A tryptophan sits on one helix of the target, a DUF309 domain-containing protein from Herpetosiphon, with a phenylalanine beside it and glutamates and arginines nearby. A 92-residue minibinder faces this site with its second and third helices. Nothing here is measured: a model predicts every structure and every effect on binding.

Target sequence: MNEQEHWQGFITAFNEERFVDGVLQLEELWFPSRNDLYRGLIRLSVALNQLRLGIVDSPRQLLASAYDMLAPFETNQHNLDIRRIREYIQDCASLIPADLRTGQGRIDWDLVPRIQL

Starting binder: SEISEMTKEELKEKLEEIKEKLENAEELSEDEREEGIEIIEEIGEIIHKNRKVAEENGVDLGKLSGVGWQAGDKKDFKLLKNMVEEFEAKLN

Predicted structure:
């Protein structure tokens, strides 16, 4: 198993908005290492997939969790721009209505900001 | 610790064990988070290591993984139990 191949597989899948494929690649990195960089990116990726599918209940918590978990990784082995990613997370979170239980909290995926890693 | 890939029958037995752990975990207070985290991580690793068997039996890995991470983050043991039951049902 090549760590760099899994990392590249994640980057490619994420940038193509294939979030499930990206999560599976990150899991190959996370389970052996338990590196919270990968855990935080998994939570971001799951939240984005839920937004893409119009699921509105859980993405706010996952985005908040990813935001906090990624904070220590501004310097990281992949030279990923974590500050930019954390700003992106806040932009996405701002789109989620405060009260999703009314049935009015539908998310139009086309209006969600995009990011390339 | 390394969890090896299982046969379909071994996985069914393991999922029954996990279901029992989740039933017990539903009784845990929110303050017993360390025990709950260990159960969640065990489930995640078993699913990850056995994804080939899951795919061969028609399990939607995207749904399974996503629900697992969502439920684990929220410590929603009922949602995790429902996920495991759906996975187990696909193996029958």
């Amino acid at each position: 198993m090549n760590e760099q191949e899994h990392w590249q597989g994640f980057i490619t899948a994420f940038n193509e908005e294939r979030f499930v494929d990206g999560v599976l690649q990150l899991e190959e990195l996370w389970f052996p290492s338990r590196n919270d960089l990968y855990r935080g990116l998994i939570r971001l990726s799951v939240a984005l997939n839920q937004l893409r599918l119009g699921i509105v209940d859980s993405p706010r918590q996952l985005l908040a969790s990813a935001y906090d978990m990624l904070a220590p990784f501004e310097t990281n082995q992949h030279n990923l721009d974590i500050r930019r990613i954390r700003e992106y997370i806040q932009d996405c979170a701002s789109l989620i209505p405060a009260d999703l239980r009314t049935g009015q909290g539908r998310i139009d995926w086309d209006l969600v900001p995009r990011i390339q890693l | 610790s390394e969890i090896s890939e299982m046969t379909k029958e071994e996985l069914k037995e393991k999922l029954e064990e996990i279901k029992e752990k989740l039933e017990n975990a539903e009784e845990l207070s929110e303050d017993e988070r360390e025990e709950g985290i260990e159960i969640i991580e065990e489930i995640g690793e078993i699913i990850h290591k056995n994804r080939k068997v899951a795919e061969e039996n028609g399990v939607d890995l995207g749904k399974l993984s996503g629900v697992g991470w969502q439920a684990g983050d929220k410590k929603d043991f009922k949602l995790l139990k429902n996920m495991v039951e759906e996975f187990e049902a696909k193996l029958n």

At the start, the binder's second helix brings E41, E45, H48 and R51 to the interface, and its third brings S65, W69, Q70, D73 and K74. All mutations are in the binder. Each design is made from, and compared with, the best one so far, called the parent.

Problem: What happens with M to F at position 6 together with D to E at position 73?

Solution: The pair is predicted to be harmless but brings no gain, so the parent stays. Position 6, in a loop, has no lasting target contact with either residue. E73 keeps the aspartate's salt bridge to target R43, hydrogen bond to target S65 and contact with target L62, suggesting there is room for a longer acid.

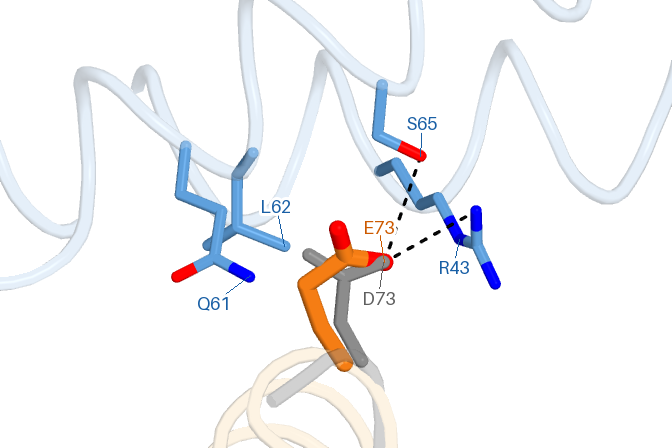
D to E at position 73 near target R43, Q61, L62 and S65, with the old side chain gray, the new one orange and target residues blue. In every panel, a dashed line is a polar contact in that particular model; the discussion ignores those that don't recur across predictions.

Problem: How does Q to Y at position 70 fare?

Solution: It performs about as well as the parent in silico and is not kept. The glutamine hydrogen-bonds to target Q50 and rests against target S58. The tyrosine gives up that bond and lies against target S58 and L62, perhaps an even trade of polar contact for packing.

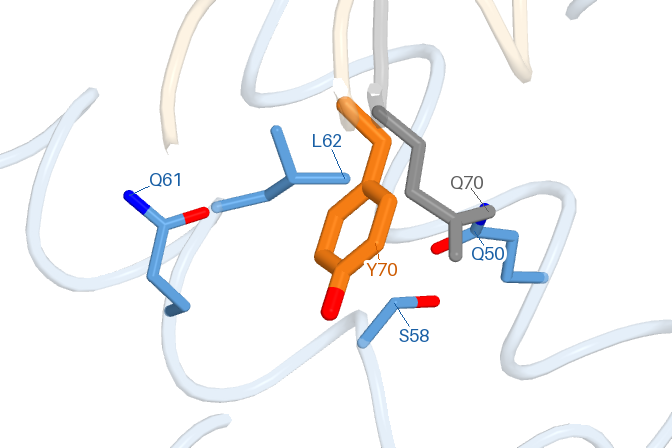
Q to Y at position 70, with target Q50, S58, Q61 and L62.

Problem: What follows from D to H at position 73?

Solution: The mutation is predicted to be very harmful. The design cannot be placed reliably on the target, so its contacts are unknown. Since glutamate is tolerated here, the likely trouble is losing the negative charge near target R43, or fitting a ring where the aspartate sat.

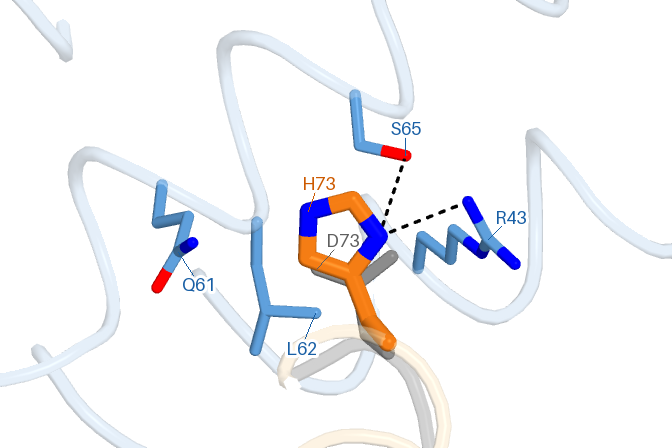
D to H at position 73, with target R43, Q61, L62 and S65.

Problem: What about W to F at position 69 combined with K to S at position 74?

Solution: This design underperforms in silico. In the parent, W69 nestles among target W30, R39, I42 and V46 and hydrogen-bonds to target E27, while binder K74 leans on target Q61. Phenylalanine cannot donate that bond and serine has little reach, but the new binding geometry is uncertain and neither mutation can be blamed alone.

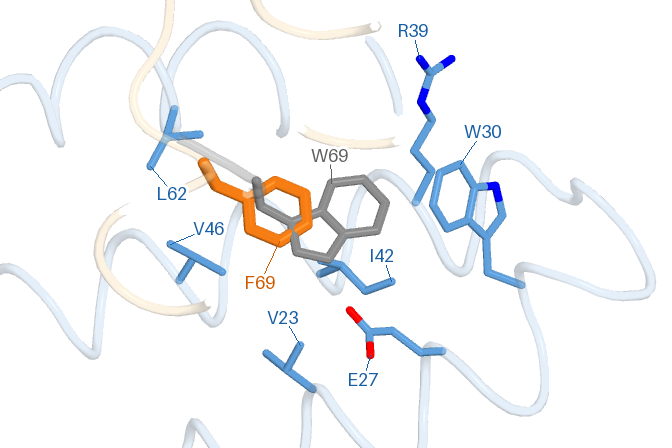
W to F at position 69, with target residues including E27, W30, R39, I42 and V46.

Problem: What does E to Y at position 45 do?

Solution: It is predicted to be harmful. The glutamate lies against target F31 and forms a salt bridge with target R34. No dependable arrangement emerges for the tyrosine design, but a neutral ring cannot replace that charge pair, which may account for the loss.

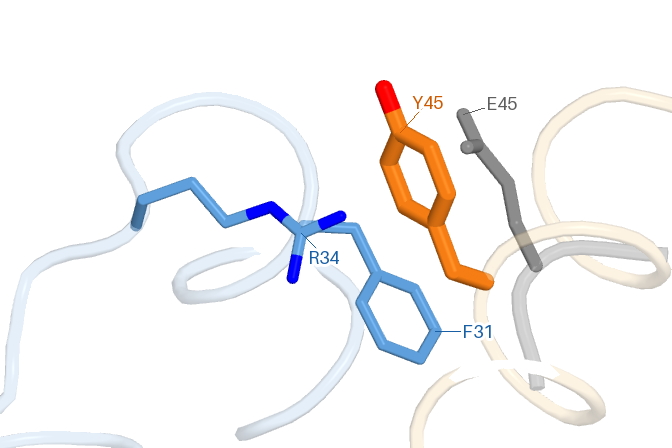
E to Y at position 45, with target F31 and R34.

Problem: How does the binder take H to E at position 48?

Solution: It underperforms by a wide margin in silico. The histidine hydrogen-bonds to target E27 and E28 and touches target F31. The model leaves the new complex unresolved, though an acid facing two acids would be expected to repel them and lose both bonds.

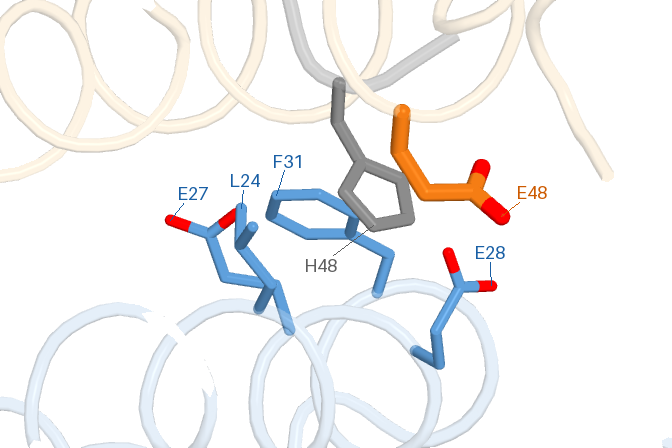
H to E at position 48, with target L24, E27, E28 and F31.

Problem: What comes of G to L at position 44?

Solution: The design far outperforms the parent in silico and takes its place. Glycine, lacking a side chain, only grazes target F31, whereas leucine settles against the ring. Covering that hydrophobic surface probably helps, and leucine's greater liking for helices may also steady the binder's second helix.

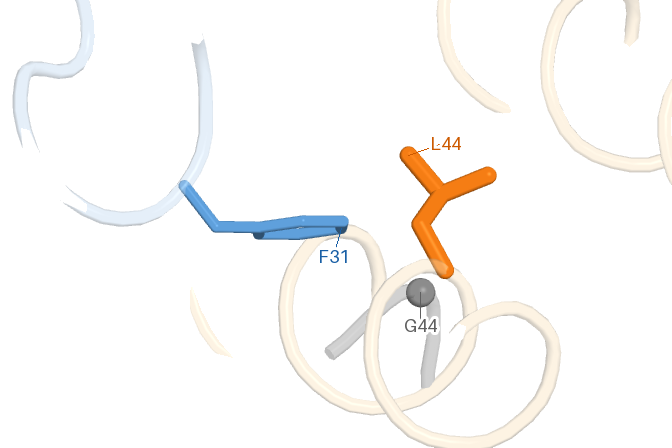
G to L at position 44, with target F31.

Problem: With L44 in place, what is the effect of E to D at position 41?

Solution: The mutation is predicted to be harmful. Both acids touch target W30 and form salt bridges with target R34 and R39, so the contacts do not explain the result. The shorter aspartate may reach those partners less comfortably, or suit the helix less well.

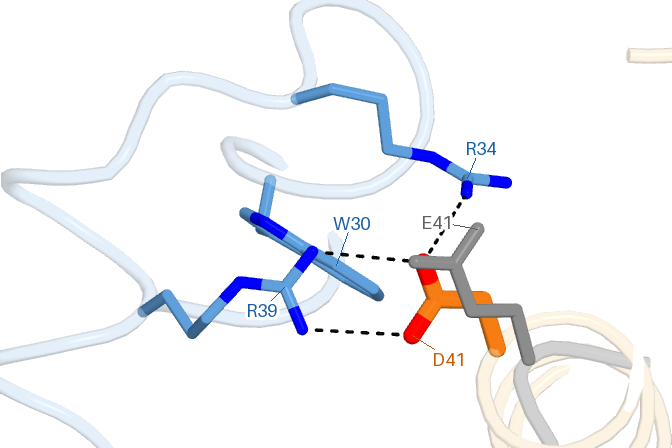
E to D at position 41, with target W30, R34 and R39.

Problem: Where does W to I at position 69 lead?

Solution: The design underperforms badly in silico. Its placement is too uncertain to read contacts from. Isoleucine is hydrophobic, but it probably cannot span target W30, R39, I42 and V46 as the broad indole does, and its side chain offers target E27 no hydrogen bond.

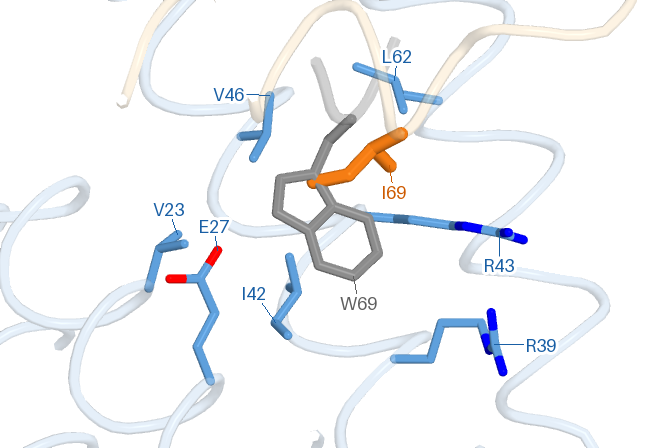
W to I at position 69, overlaid on the parent's pose, with target residues including E27, R39, I42 and V46.

Problem: What happens with L to Y at position 44?

Solution: This is predicted to be strongly harmful. Leucine contacts target F31, and tyrosine reaches both target W30 and F31, yet binder W69 loses its contact with target R39. The larger ring may disturb the neighbouring packing, so touching more of the target need not mean fitting it better.

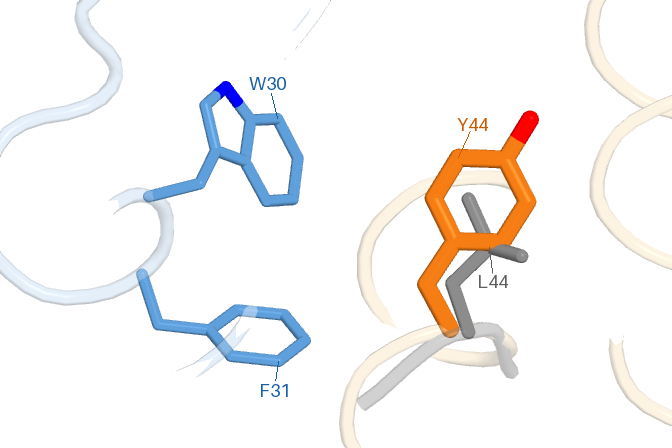
L to Y at position 44, with target W30 and F31.

Problem: What if S to Y at position 1 accompanies L to Y at position 44?

Solution: The pair also greatly underperforms in silico, and L44 stays. Neither residue at position 1 holds a contact with the target, while Y44 again meets target W30 and F31. The previous design suggests that Y44 is enough to explain the drop.

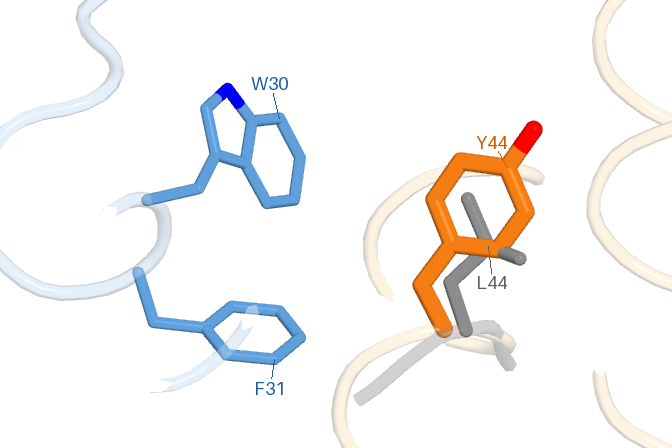
L to Y at position 44, beside target W30 and F31.

Problem: How does Q to Y at position 70 fare in the parent carrying L44?

Solution: Here it is predicted to be helpful, and it is carried forward. In this parent the glutamine touches only target S58, with no hydrogen bond to target Q50, while tyrosine spreads across target S58, Q61 and L62. With no bond to surrender, the added packing plausibly becomes a net gain. A mutation's worth can depend on the rest of the binder.

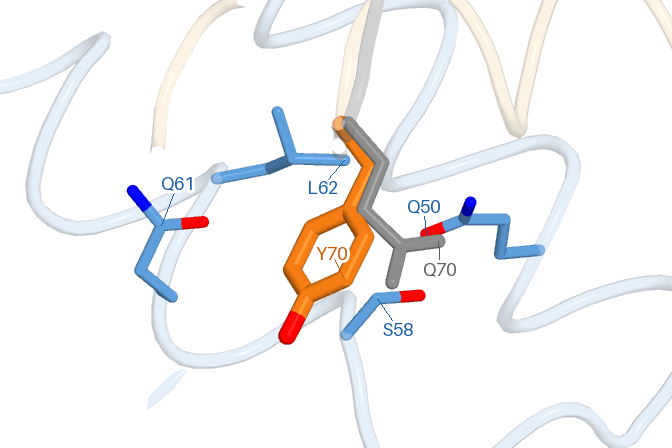
Q to Y at position 70, beside target Q50, S58, Q61 and L62.

Problem: What do S to I at position 65 and G to D at position 72 do together?

Solution: The design outperforms the parent in silico, and both mutations are kept. Binder S65 only brushes target V23 and E27, whereas I65 sits against the hydrophobic target V23 and L24. D72 forms salt bridges with target R39 and R43 where glycine had no stable contact. Binder W69 also gains packing against target E27, though binder K75 now lies near the two like-charged arginines. Both mutations look chemically apt, but their shares cannot be separated.

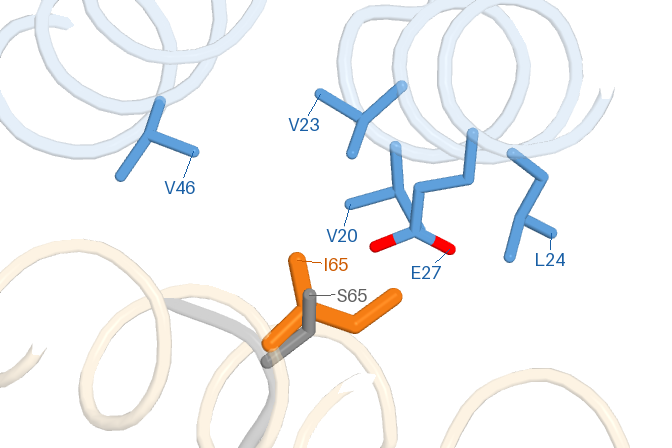
S to I at position 65, with target V20, V23, L24, E27 and V46.

Problem: What is the effect of H to K at position 48?

Solution: It is predicted to be very harmful. Lysine makes a salt bridge with target E28 but lacks the histidine's hydrogen bonds to target E27 and E28 and its contact with target L24. Binder L44, E45 and W69 also lose their respective links to target F31, R34 and R39. Opposite charge apparently cannot stand in for the compact ring's fit.

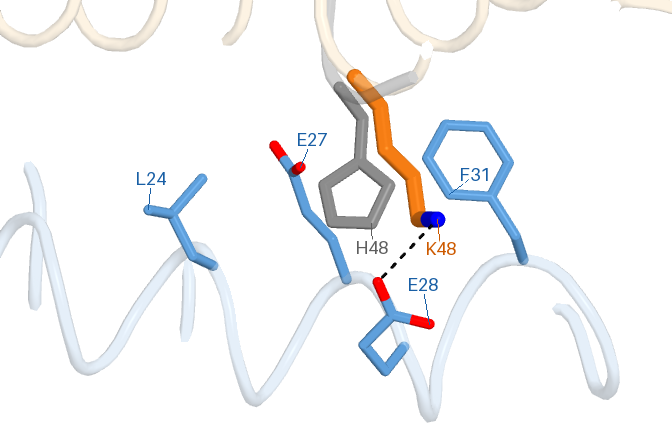
H to K at position 48, with target L24, E27, E28 and F31.

Problem: How does D to I at position 72 turn out?

Solution: The design underperforms in silico. The salt bridges to target R39 and R43 give way to a glancing touch on R43. Binder W69 trades packing against target E27 for target R43, and binder D73 loses its hydrogen bond to target Q61 and contact with target L62. An acid seems to suit these arginines better than a hydrophobic group does.

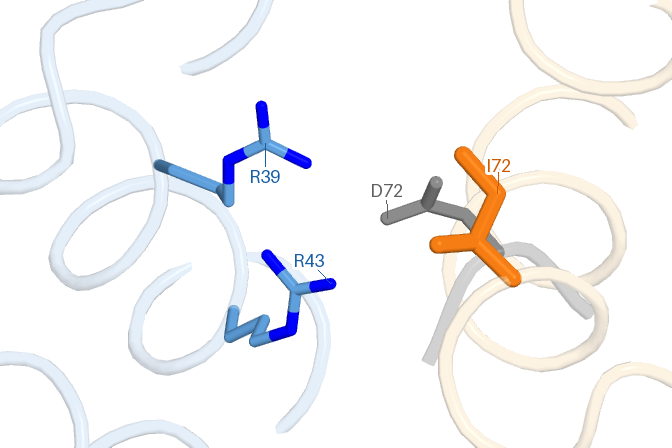
D to I at position 72, with target R39 and R43.

Problem: What does D to E at position 73 do on its own in this parent?

Solution: It is predicted to be harmless, with no advantage, so D73 remains. Glutamate rests against target R43, L62 and S65, without the aspartate's salt bridge to target R43 or hydrogen bonds to target Q61 and S65. The contacts do not explain the tie, although binder D72 may already satisfy the arginine.

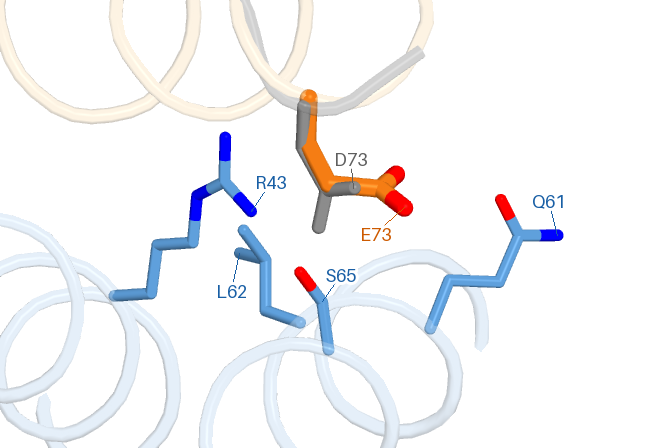
D to E at position 73, beside target R43, Q61, L62 and S65.

Problem: How does this parent respond to H to E at position 48?

Solution: The mutation is predicted to be harmful. Glutamate still touches target E27 and F31, but the hydrogen bonds are gone and its charge lies close to target E27 and E28. Binder E45 also loses its salt bridge to target R34. Repulsion is the likely cause, as suspected earlier.

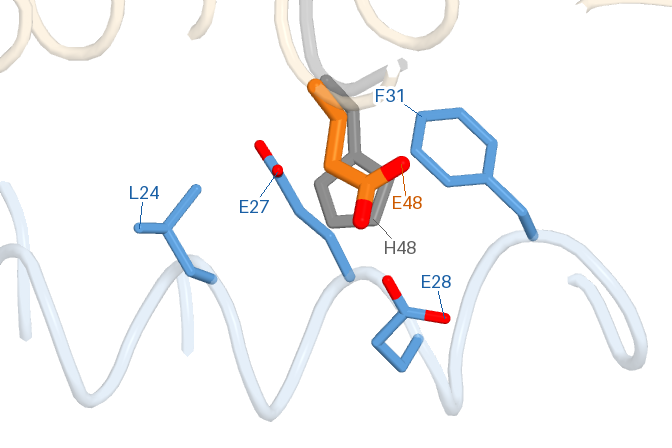
H to E at position 48, beside target L24, E27, E28 and F31.

The best design overall carries G to L at position 44, S to I at position 65, Q to Y at position 70 and G to D at position 72. It far outperforms the start in silico, and its interface is predicted with confidence.

Final binder: SEISEMTKEELKEKLEEIKEKLENAEELSEDEREEGIEIIEEILEIIHKNRKVAEENGVDLGKLIGVGWYADDKKDFKLLKNMVEEFEAKLN

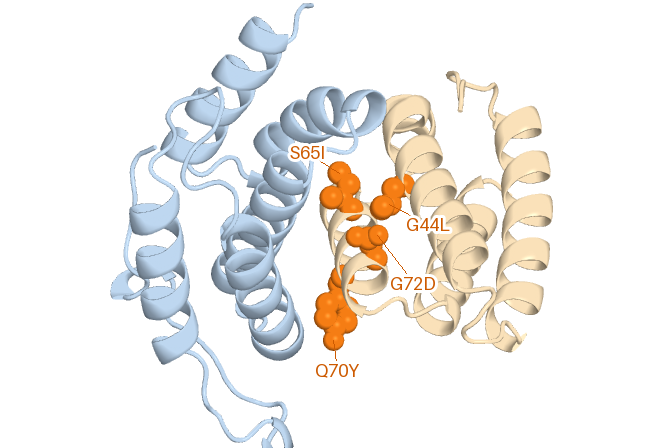
The whole final complex, with the target pale blue, the binder pale orange and the side chains that differ from the start as orange spheres.

On the binder's second helix, the predictions favor leucine at position 44 against target F31, and histidine at 48 hydrogen-bonding to target E27 and E28. They prefer glutamates at 41 and 45, both pairing with target R34 and the first also with target R39. They disfavor glycine or tyrosine at 44, glutamate or lysine at 48, the shorter acid at 41 and tyrosine at 45.

On the third helix, they favor tryptophan at position 69 among target W30, R39, I42 and V46, and, once L44 is present, tyrosine at 70 across target S58, Q61 and L62. Isoleucine at 65 and aspartate at 72 are favored as a pair, one covering target V23 and L24 and the other meeting target R39 and R43. Either acid serves at 73. The substitutions to avoid on this helix are isoleucine at 69 or 72 and histidine at 73.